A lone tryptophan stands out in the largely helical, acid-rich binding site on the target, the exodeoxyribonuclease 7 small subunit from Micrococcales.

Target sequence: MESEGTTSEPQELPEDIQALGYEEARDQLFSIVQTLERNQSGLEESIALWERSELLARRCEQWLDGARVRLDRALERQQDVPEESSSQD

Starting antibody Fv: VH: QVQLVQSGAEVKKPGASVKVSCKASGYTFTSYSIHWVRQAPGQGLEWMGYIGPNNGYTKYNEKFKGKATMTSDTSASTAYMELSSLRSDDTAVYYCARLNGSPLSDDYWGQGTTVTVSS VL: DIVMTQSPSTLSASVGDRVTITCKASQSVVLFLAWYQQKPGKAPKLLISDASSLASGVPSRFSGSGSGTEFTLTISSLQPDDFATYFCQQSYEAPYTFGQGTKLEIK

Folding the sequences together gives this model.
């Protein structure tokens, strides 16, 4: 029977990717996407580009998740204000 | 606009240390990593390492591990590189740079800091 | 470490000539290769990123090509302003090594 015991855990991002800020990671990601859309590369090179683009996308998500946490904290401090409906003329 | 401005030239004796500063302006300092590149007199460019100011992650060229220490101060938008136990062959121009290698963003280089190590 | 080897080390050419500089990597760097121009007493200036993408403000006479282990920088019609030293750099795997440089002498 084929085993279902094979596990695949999310890998931590490489240090060179983890050093990137959001804009740097985003710019590199967009550049790779544009390269892939031009179909300039052979199959093996396209796979390598796609793999790096996935790492960069995960880095961007890390930044966005951190921003969400900070925003949520700020909104929590403002949520004591009564909710007023704009349907009230 | 984006600028990286480095500290001035230094003359040091062997065995001393030096700390080069790289002050960034015109962009959000934590958005981009800062690389350090050296160029000995009449020689080519040599990548030394980078620091990610957002989280302090560093990567060193193994050749400079133990020689160079890269740090940053986000409140001052400044990256630093300290060179320890200076020898005469540490004489070089040291550049800080915001290297991206992407057509969607530009590279920015500091003007270079000349470190001269002489007896 | 990925060794980047440029050829030639020195190149003499006349204004209007077409020149080609080659950069070879000791292992594949995919497309993660940049070309820089450096003039005496100045910091390097980015010309080409991702092997073939022209950097902002760089004249269209500059072009890059290649992938994997062999890359070229071409200047289609050499201008006096192009006297400089040229470096390739890979950004695939740290340390992000440079080639040794190619000095382009006009004449």
């Amino acid at each position: 029977m084929e085993s279902e015991g094979t596990t695949s855990e999310p890998q931590e991002l490489p240090e060179d990717i983890q050093a990137l800020g959001y804009e740097e990671a985003r710019d590199q990601l967009f550049s790779i996407v544009q390269t892939l859309e031009r179909n300039q590369s052979g199959l093996e090179e396209s796979i390598a580009l796609w793999e790096r683009s996935e790492l960069l996308a995960r880095r961007c998500e890390q930044w966005l998740d951190g921003a969400r946490v900070r925003l949520d904290r700020a909104l929590e401090r403002q949520q004591d204000v009564p909710e007023e409906s704009s349907s009230q003329d | 606009q984006v600028q990286l401005v480095q500290s001035g030239a230094e003359v040091k004796k062997p065995g001393a240390s030096v700390k080069v500063s790289c002050k960034a302006s015109g962009y959000t300092f934590t958005s981009y990593s800062i690389h350090w590149v050296r160029q000995a007199p009449g020689q080519g460019l040599e990548w030394m390492g980078y620091i990610g100011p957002n989280n302090g992650y560093t990567k060193y060229n193994e050749k400079f591990k133990g020689k160079a220490t890269m740090t940053s101060d986000t409140s001052a938008s400044t990256a630093y590189m300290e060179l320890s136990s200076l020898r005469s062959d540490d004489t070089a121009v040291y550049y800080c740079a915001r290297l991206n290698g992407s057509p969607l963003s530009d590279d920015y280089w500091g003007q270079g800091t000349t470190v001269t190590v002489s007896s | 470490d990925i060794v980047m080897t440029q050829s030639p080390s020195t190149l003499s050419a006349s204004v209007g000539d077409r020149v080609t500089i080659t950069c070879k990597a000791s292992q594949s760097v995919v497309l993660f290769l940049a070309w820089y121009q450096q003039k005496p007493g100045k910091a390097p200036k980015l010309l080409i990123s991702d092997a073939s993408s022209l950097a902002s403000g760089v004249p269209s006479r500059f072009s890059g090509s290649g992938s994997g282990t062999e890359f070229t920088l071409t200047i289609s019609s050499l201008q006096p302003d192009d006297f400089a030293t040229y470096f390739c750099q890979q950004s695939y795997e740290a340390p992000y090594t440079f080639g040794q440089g190619t000095k382009l002498e006009i004449k």

All structures and binding changes here are computed from modelled interfaces, not measured. Numbering is sequential along each chain; antibody residues are marked heavy or light, and unmarked residues belong to the target. Each step is compared with the template, the best design so far.

## Step 1: heavy 32, 55, 100

Changing heavy Tyr32 to His, Asn55 to Trp and Asn100 to His is a predicted loss for binding. In the template, heavy Tyr32 hydrogen-bonds to Asp27 and heavy Asn55 to the Gln18 backbone, while heavy Asn100 only grazes the target. The variant cannot be placed reliably, leaving the cause unresolved.

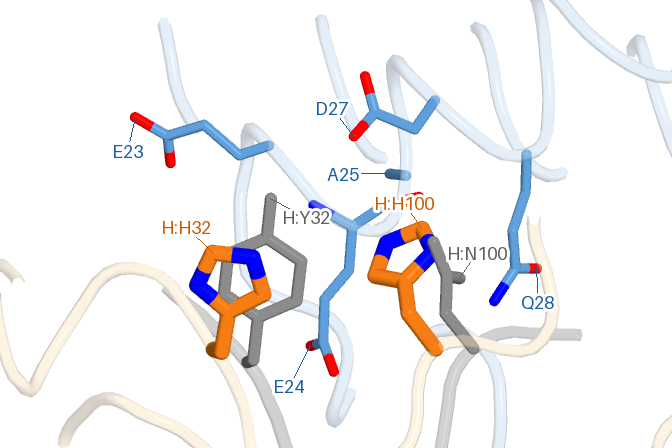
Heavy Tyr32 to His and Asn100 to His near Glu24 and Asp27, with old side chains gray, new ones orange and target residues blue. Here and below, any dashes link polar atoms that lie close in one sampled model; the description keeps to bonds found in a majority of the models.

## Step 2: heavy 52, 54, 104

The computed verdict on heavy Gly52 to Leu, Asn54 to Leu and Leu104 to Trp is reduced binding. No dependable structure emerges. Leucine cannot reproduce the side-chain hydrogen bonding of heavy Asn54, which engages Arg59 and the Ala19 backbone, but added bulk at the other positions could also matter.

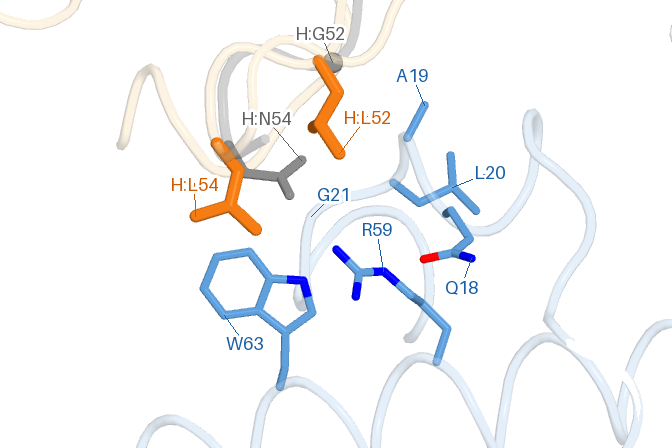
Heavy Asn54 to Leu and Gly52 to Leu, overlaid on the template's pose near Ala19, Arg59 and Trp63.

## Step 3: heavy 52, 57

In the model, heavy Gly52 to Ala with Tyr57 to Ile seems favorable to binding. Within CDR-H2, the new methyl group rests on Ala19, which glycine hardly reaches, and isoleucine adds Glu15 to the packing on Gln18 and Ala19. A closer nonpolar fit plausibly helps, and both replacements enter the template.

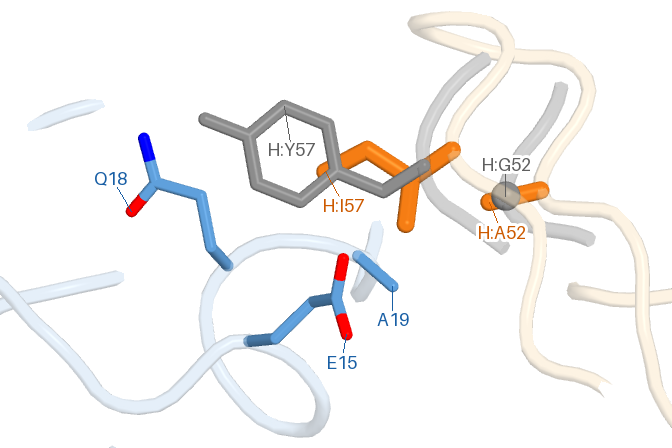
Heavy Tyr57 to Ile and Gly52 to Ala beside Glu15, Gln18 and Ala19.

## Step 4: heavy 50, 57, 104

With heavy Tyr50 to Glu, Ile57 to His and Leu104 to Thr, the variant is expected to bind far less strongly than the template. Its geometry is uncertain. Side chains that covered Ala19 and Phe30 become more polar, and glutamate may repel Asp16, the tyrosine's hydrogen-bond partner.

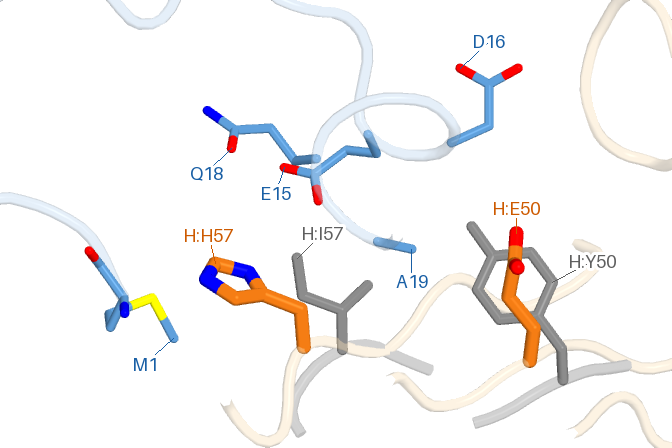
Heavy Ile57 to His and Tyr50 to Glu near Glu15, Asp16 and Ala19.

## Step 5: heavy 50, 52

Heavy Tyr50 to Leu with Ala52 to Glu probably impairs binding, by the model's estimate. Both positions still meet Ala19, but leucine drops the hydrogen bond to Asp16, and heavy Tyr32 loses its bond to Asp27. Pressing a carboxylate against nonpolar Ala19 may also be costly.

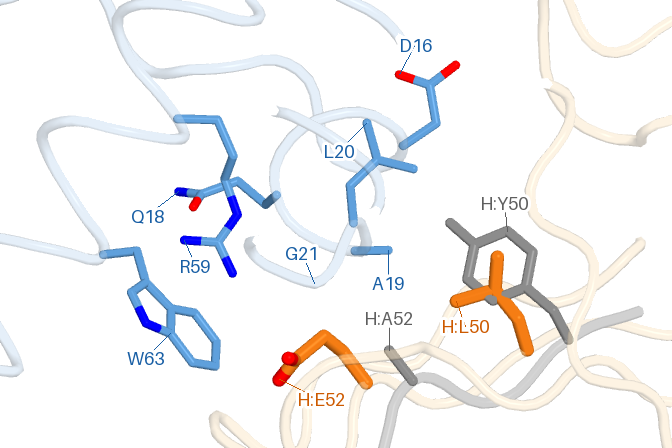
Heavy Ala52 to Glu and Tyr50 to Leu near Asp16 and Ala19.

## Step 6: heavy 103, 104

Changing heavy Pro103 to Leu and Leu104 to Pro is neutral for predicted binding. CDR-H3 gives up its packing on Phe30, while the new leucine reaches Gln34 and heavy Ser102 settles against Asp27. These shifts may cancel, and the template stays as it is.

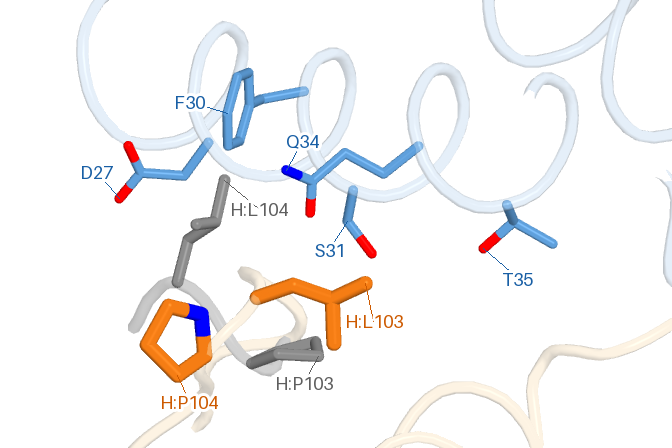
Heavy Pro103 to Leu and Leu104 to Pro near Phe30, Ser31 and Gln34.

## Step 7: heavy 31

The modelled verdict on heavy Ser31 to His is improved binding. This CDR-H1 position keeps its hydrogen bond and packing with Glu23, and the larger ring now reaches Trp63. That aromatic contact likely outweighs the lost bond between heavy Tyr32 and Asp27. The histidine is carried forward.

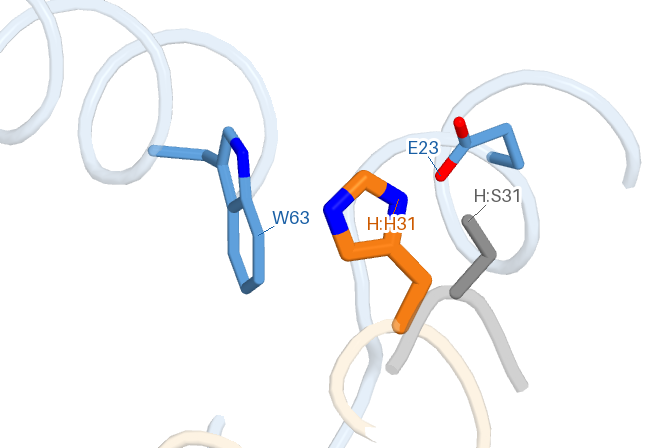
Heavy Ser31 to His beside Glu23 and Trp63.

## Step 8: heavy 57, light 50

Heavy Ile57 to Val with light Asp50 to Leu appears unfavorable to computed binding. The shorter valine loses Gln18 and only brushes Glu15 and Ala19. In CDR-L2, leucine lies against target Ser31 but cannot hydrogen-bond to it as aspartate does. Either loss could be responsible.

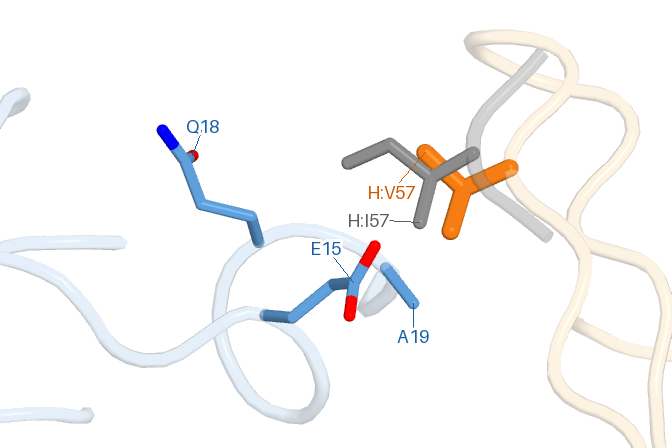
Heavy Ile57 to Val beside Glu15, Gln18 and Ala19.

## Step 9: heavy 50

The heavy Tyr50 to Phe variant is predicted to bind about as strongly as the template. The ring stays on Ala19 and also meets Asp16, suggesting that the hydroxyl is dispensable. Tyrosine is retained.

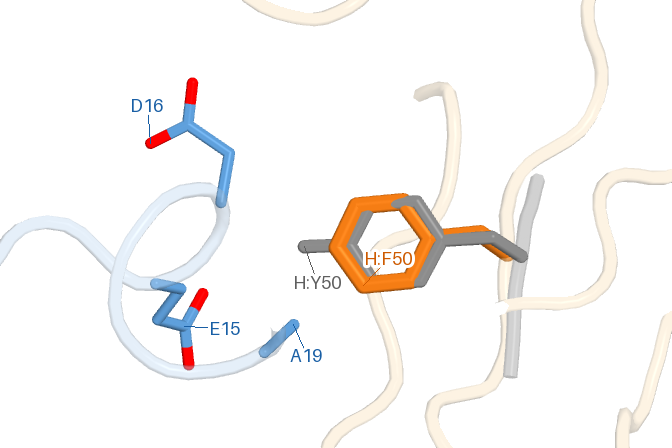
Heavy Tyr50 to Phe beside Glu15, Asp16 and Ala19.

## Step 10: heavy 33, 58, light 31

Heavy Ser33 to Val, heavy Thr58 to Ile and light Leu31 to Val together probably improve binding in the model. Heavy Val33 keeps the backbone hydrogen bond to Glu24 and adds packing on Ala19 and Glu24. Heavy position 58 still only skims Glu15, but neighboring heavy Lys59 gains packing there and a salt bridge to Asp16.

Light Val31 largely withdraws from Glu45 and Leu49. The heavy-chain gains may outweigh this, although no replacement is tested alone. All three join the template.

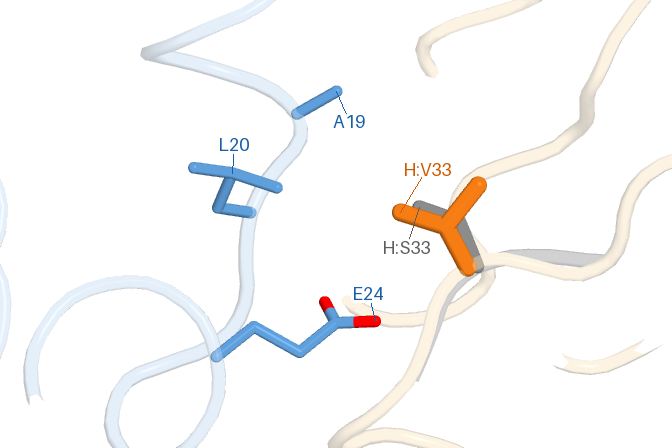
Heavy Ser33 to Val beside Ala19, Leu20 and Glu24.

## Step 11: heavy 101

Heavy Gly101 to Ser rates as neutral for predicted binding. Glycine scarcely reaches Gln28 and serine makes no lasting contact, so this CDR-H3 position seems peripheral. The template keeps glycine.

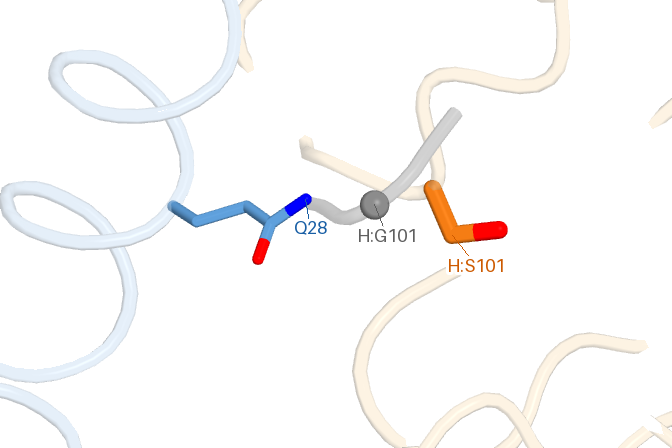
Heavy Gly101 to Ser near Gln28.

## Step 12: heavy 59, 102, light 92

For heavy Lys59 to Pro, heavy Ser102 to Arg and light Tyr92 to Val, the computed verdict is greatly reduced binding. Proline forfeits salt bridges to Glu15 and Asp16. Arginine loses serine's hydrogen bond to the Asp27 backbone and hardly engages, despite its complementary charge. Light position 92 loses its packing and backbone bond with Arg52. The damage is plausibly cumulative.

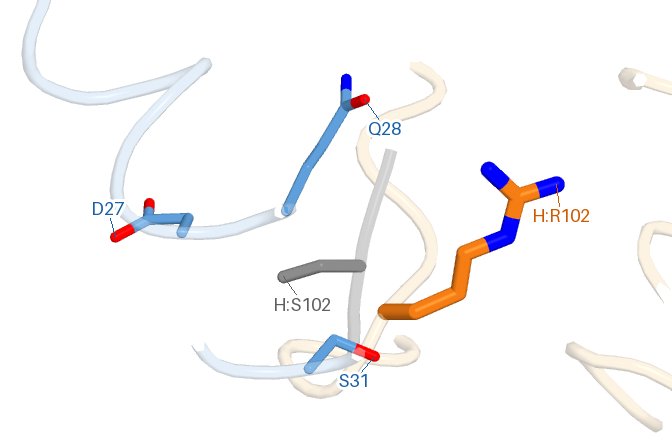
Heavy Ser102 to Arg near Asp27, Gln28 and Ser31.

## Step 13: heavy 50

Placed in the updated template, heavy Tyr50 to Phe seems inconsequential for modelled binding. Packing on Asp16 and Ala19 persists, while Asp16 loses both the hydroxyl's hydrogen bond and its salt bridge with heavy Lys59. The contacts do not explain why this costs so little. Tyrosine stays.

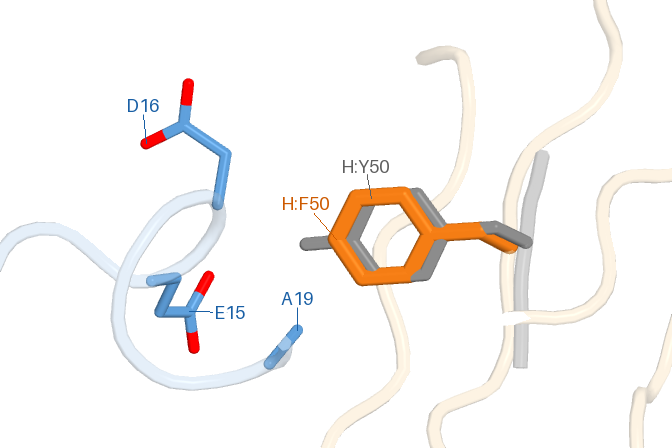
Heavy Tyr50 to Phe near Glu15, Asp16 and Ala19.

## Step 14: heavy 32, 104

The variant with heavy Tyr32 to Asn and Leu104 to Pro is expected to bind far more weakly than the template. Asparagine hydrogen-bonds to Glu24, but both it and heavy His31 lose hold of Glu23. Proline abandons Asp27 and Phe30. Its tolerance in step 6 hints that the lost tyrosine matters, although there an adjacent leucine may compensate.

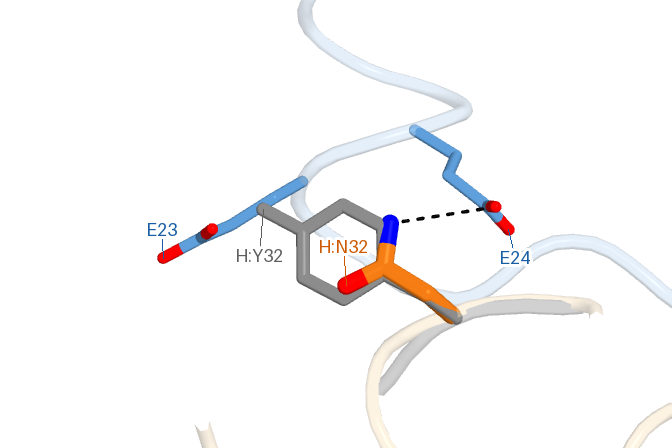
Heavy Tyr32 to Asn beside Glu23 and Glu24.

## Step 15: heavy 104

Heavy Leu104 to Tyr probably makes no difference to predicted binding. The ring preserves packing on Asp27 and Phe30 and extends to target Ser31. This helix face apparently accepts the larger group without rewarding it, and leucine remains.

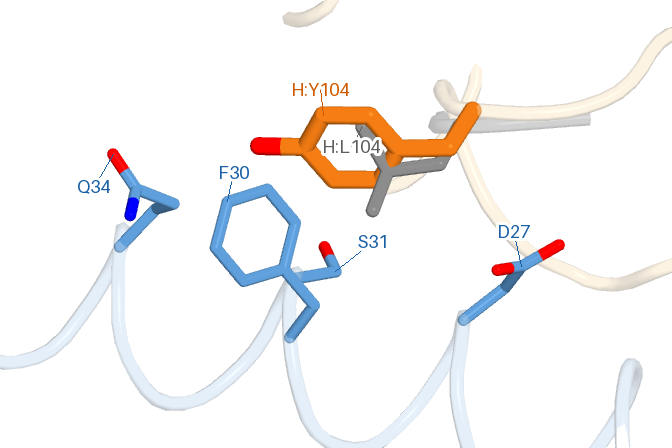
Heavy Leu104 to Tyr beside Asp27, Phe30 and Ser31.

## Step 16: heavy 52, 57

Changing heavy Ala52 to Gly and Ile57 to Glu is a predicted setback for binding. Glycine removes the methyl group from Ala19, and glutamate no longer packs against Glu15, perhaps through charge repulsion. Heavy Asn54 also loses its hydrogen bonds to Arg59 and the Ala19 backbone.

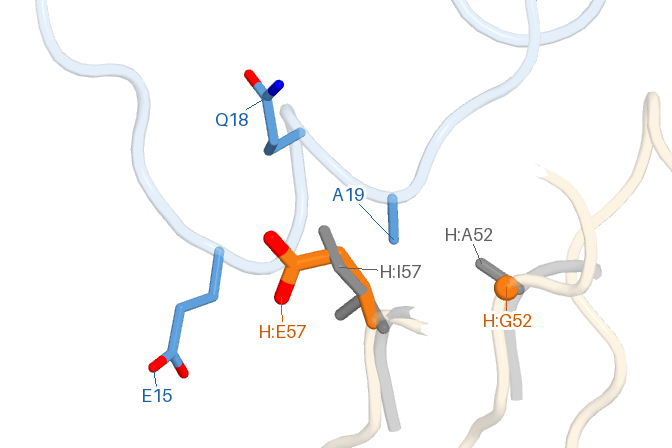
Heavy Ile57 to Glu and Ala52 to Gly near Glu15, Gln18 and Ala19.

## Step 17: heavy 50, 104

The modelled verdict on heavy Tyr50 to Ala with Leu104 to Ala is sharply reduced binding. No trustworthy arrangement of the complex is found. Alanine is presumably too short to replace either the ring on Asp16 and Ala19 or the leucine on Asp27 and Phe30.

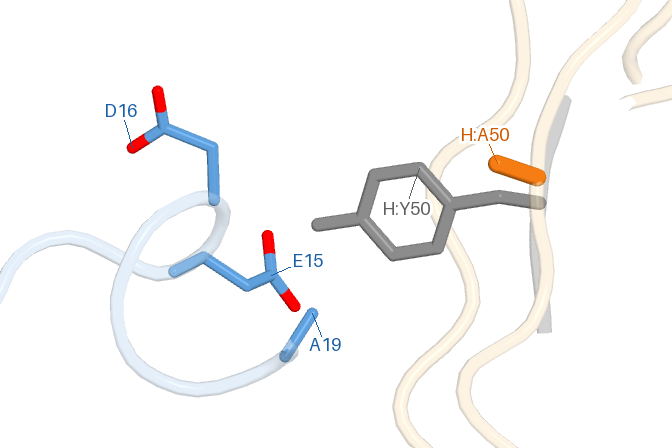
Heavy Tyr50 to Ala near Glu15, Asp16 and Ala19.

## Step 18: heavy 50, light 53

Heavy Tyr50 to Phe with light Ser53 to Phe appears to leave computed binding about unchanged. Asp16 again loses its polar links to heavy positions 50 and 59. Light position 53, previously without a stable partner, now lies against Gln34 and Arg38. The wider footprint brings no clear net gain, and neither replacement is kept.

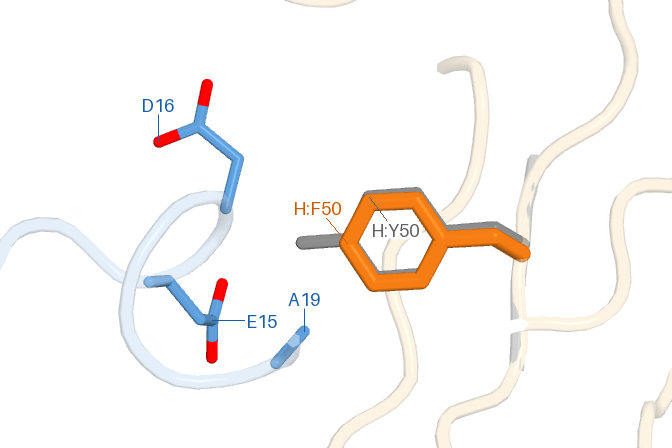
Heavy Tyr50 to Phe with Glu15, Asp16 and Ala19.

## What the predictions favor

The best design comes from step 10 and is predicted, with a confidently modelled interface, to bind far better than the start. It carries heavy His31, Val33, Ala52, Ile57 and Ile58, plus light Val31.

Final sequence: VH: QVQLVQSGAEVKKPGASVKVSCKASGYTFTHYVIHWVRQAPGQGLEWMGYIAPNNGIIKYNEKFKGKATMTSDTSASTAYMELSSLRSDDTAVYYCARLNGSPLSDDYWGQGTTVTVSS VL: DIVMTQSPSTLSASVGDRVTITCKASQSVVVFLAWYQQKPGKAPKLLISDASSLASGVPSRFSGSGSGTEFTLTISSLQPDDFATYFCQQSYEAPYTFGQGTKLEIK

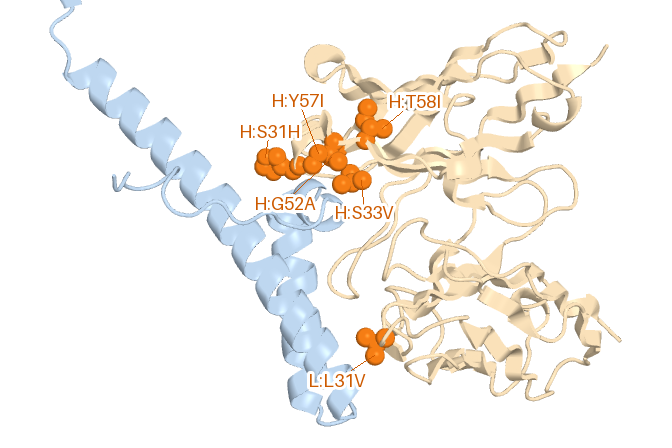
The final complex, with the target pale blue, the binder pale orange and side chains that differ from the start as orange spheres.

The predictions favor close nonpolar packing around Ala19, from heavy Val33, Ala52 and Ile57, although these are only assessed in combinations. Heavy position 50 suits an aromatic ring, with or without a hydroxyl. Heavy His31 spanning Glu23 and Trp63 is the one individually demonstrated predicted gain, with heavy Tyr32 packing alongside. Leucine or tyrosine serves at heavy 104 against Phe30.

The favored polar partners are heavy Asn54 for Arg59, heavy Lys59 for Glu15 and Asp16, heavy Ser102 for the Asp27 backbone, light Asp50 for target Ser31, and light Tyr92 for Arg52. Combinations to avoid are those that put acidic side chains at heavy 50, 52 or 57, remove the ring at heavy 32 or 50, or strip away these polar partners.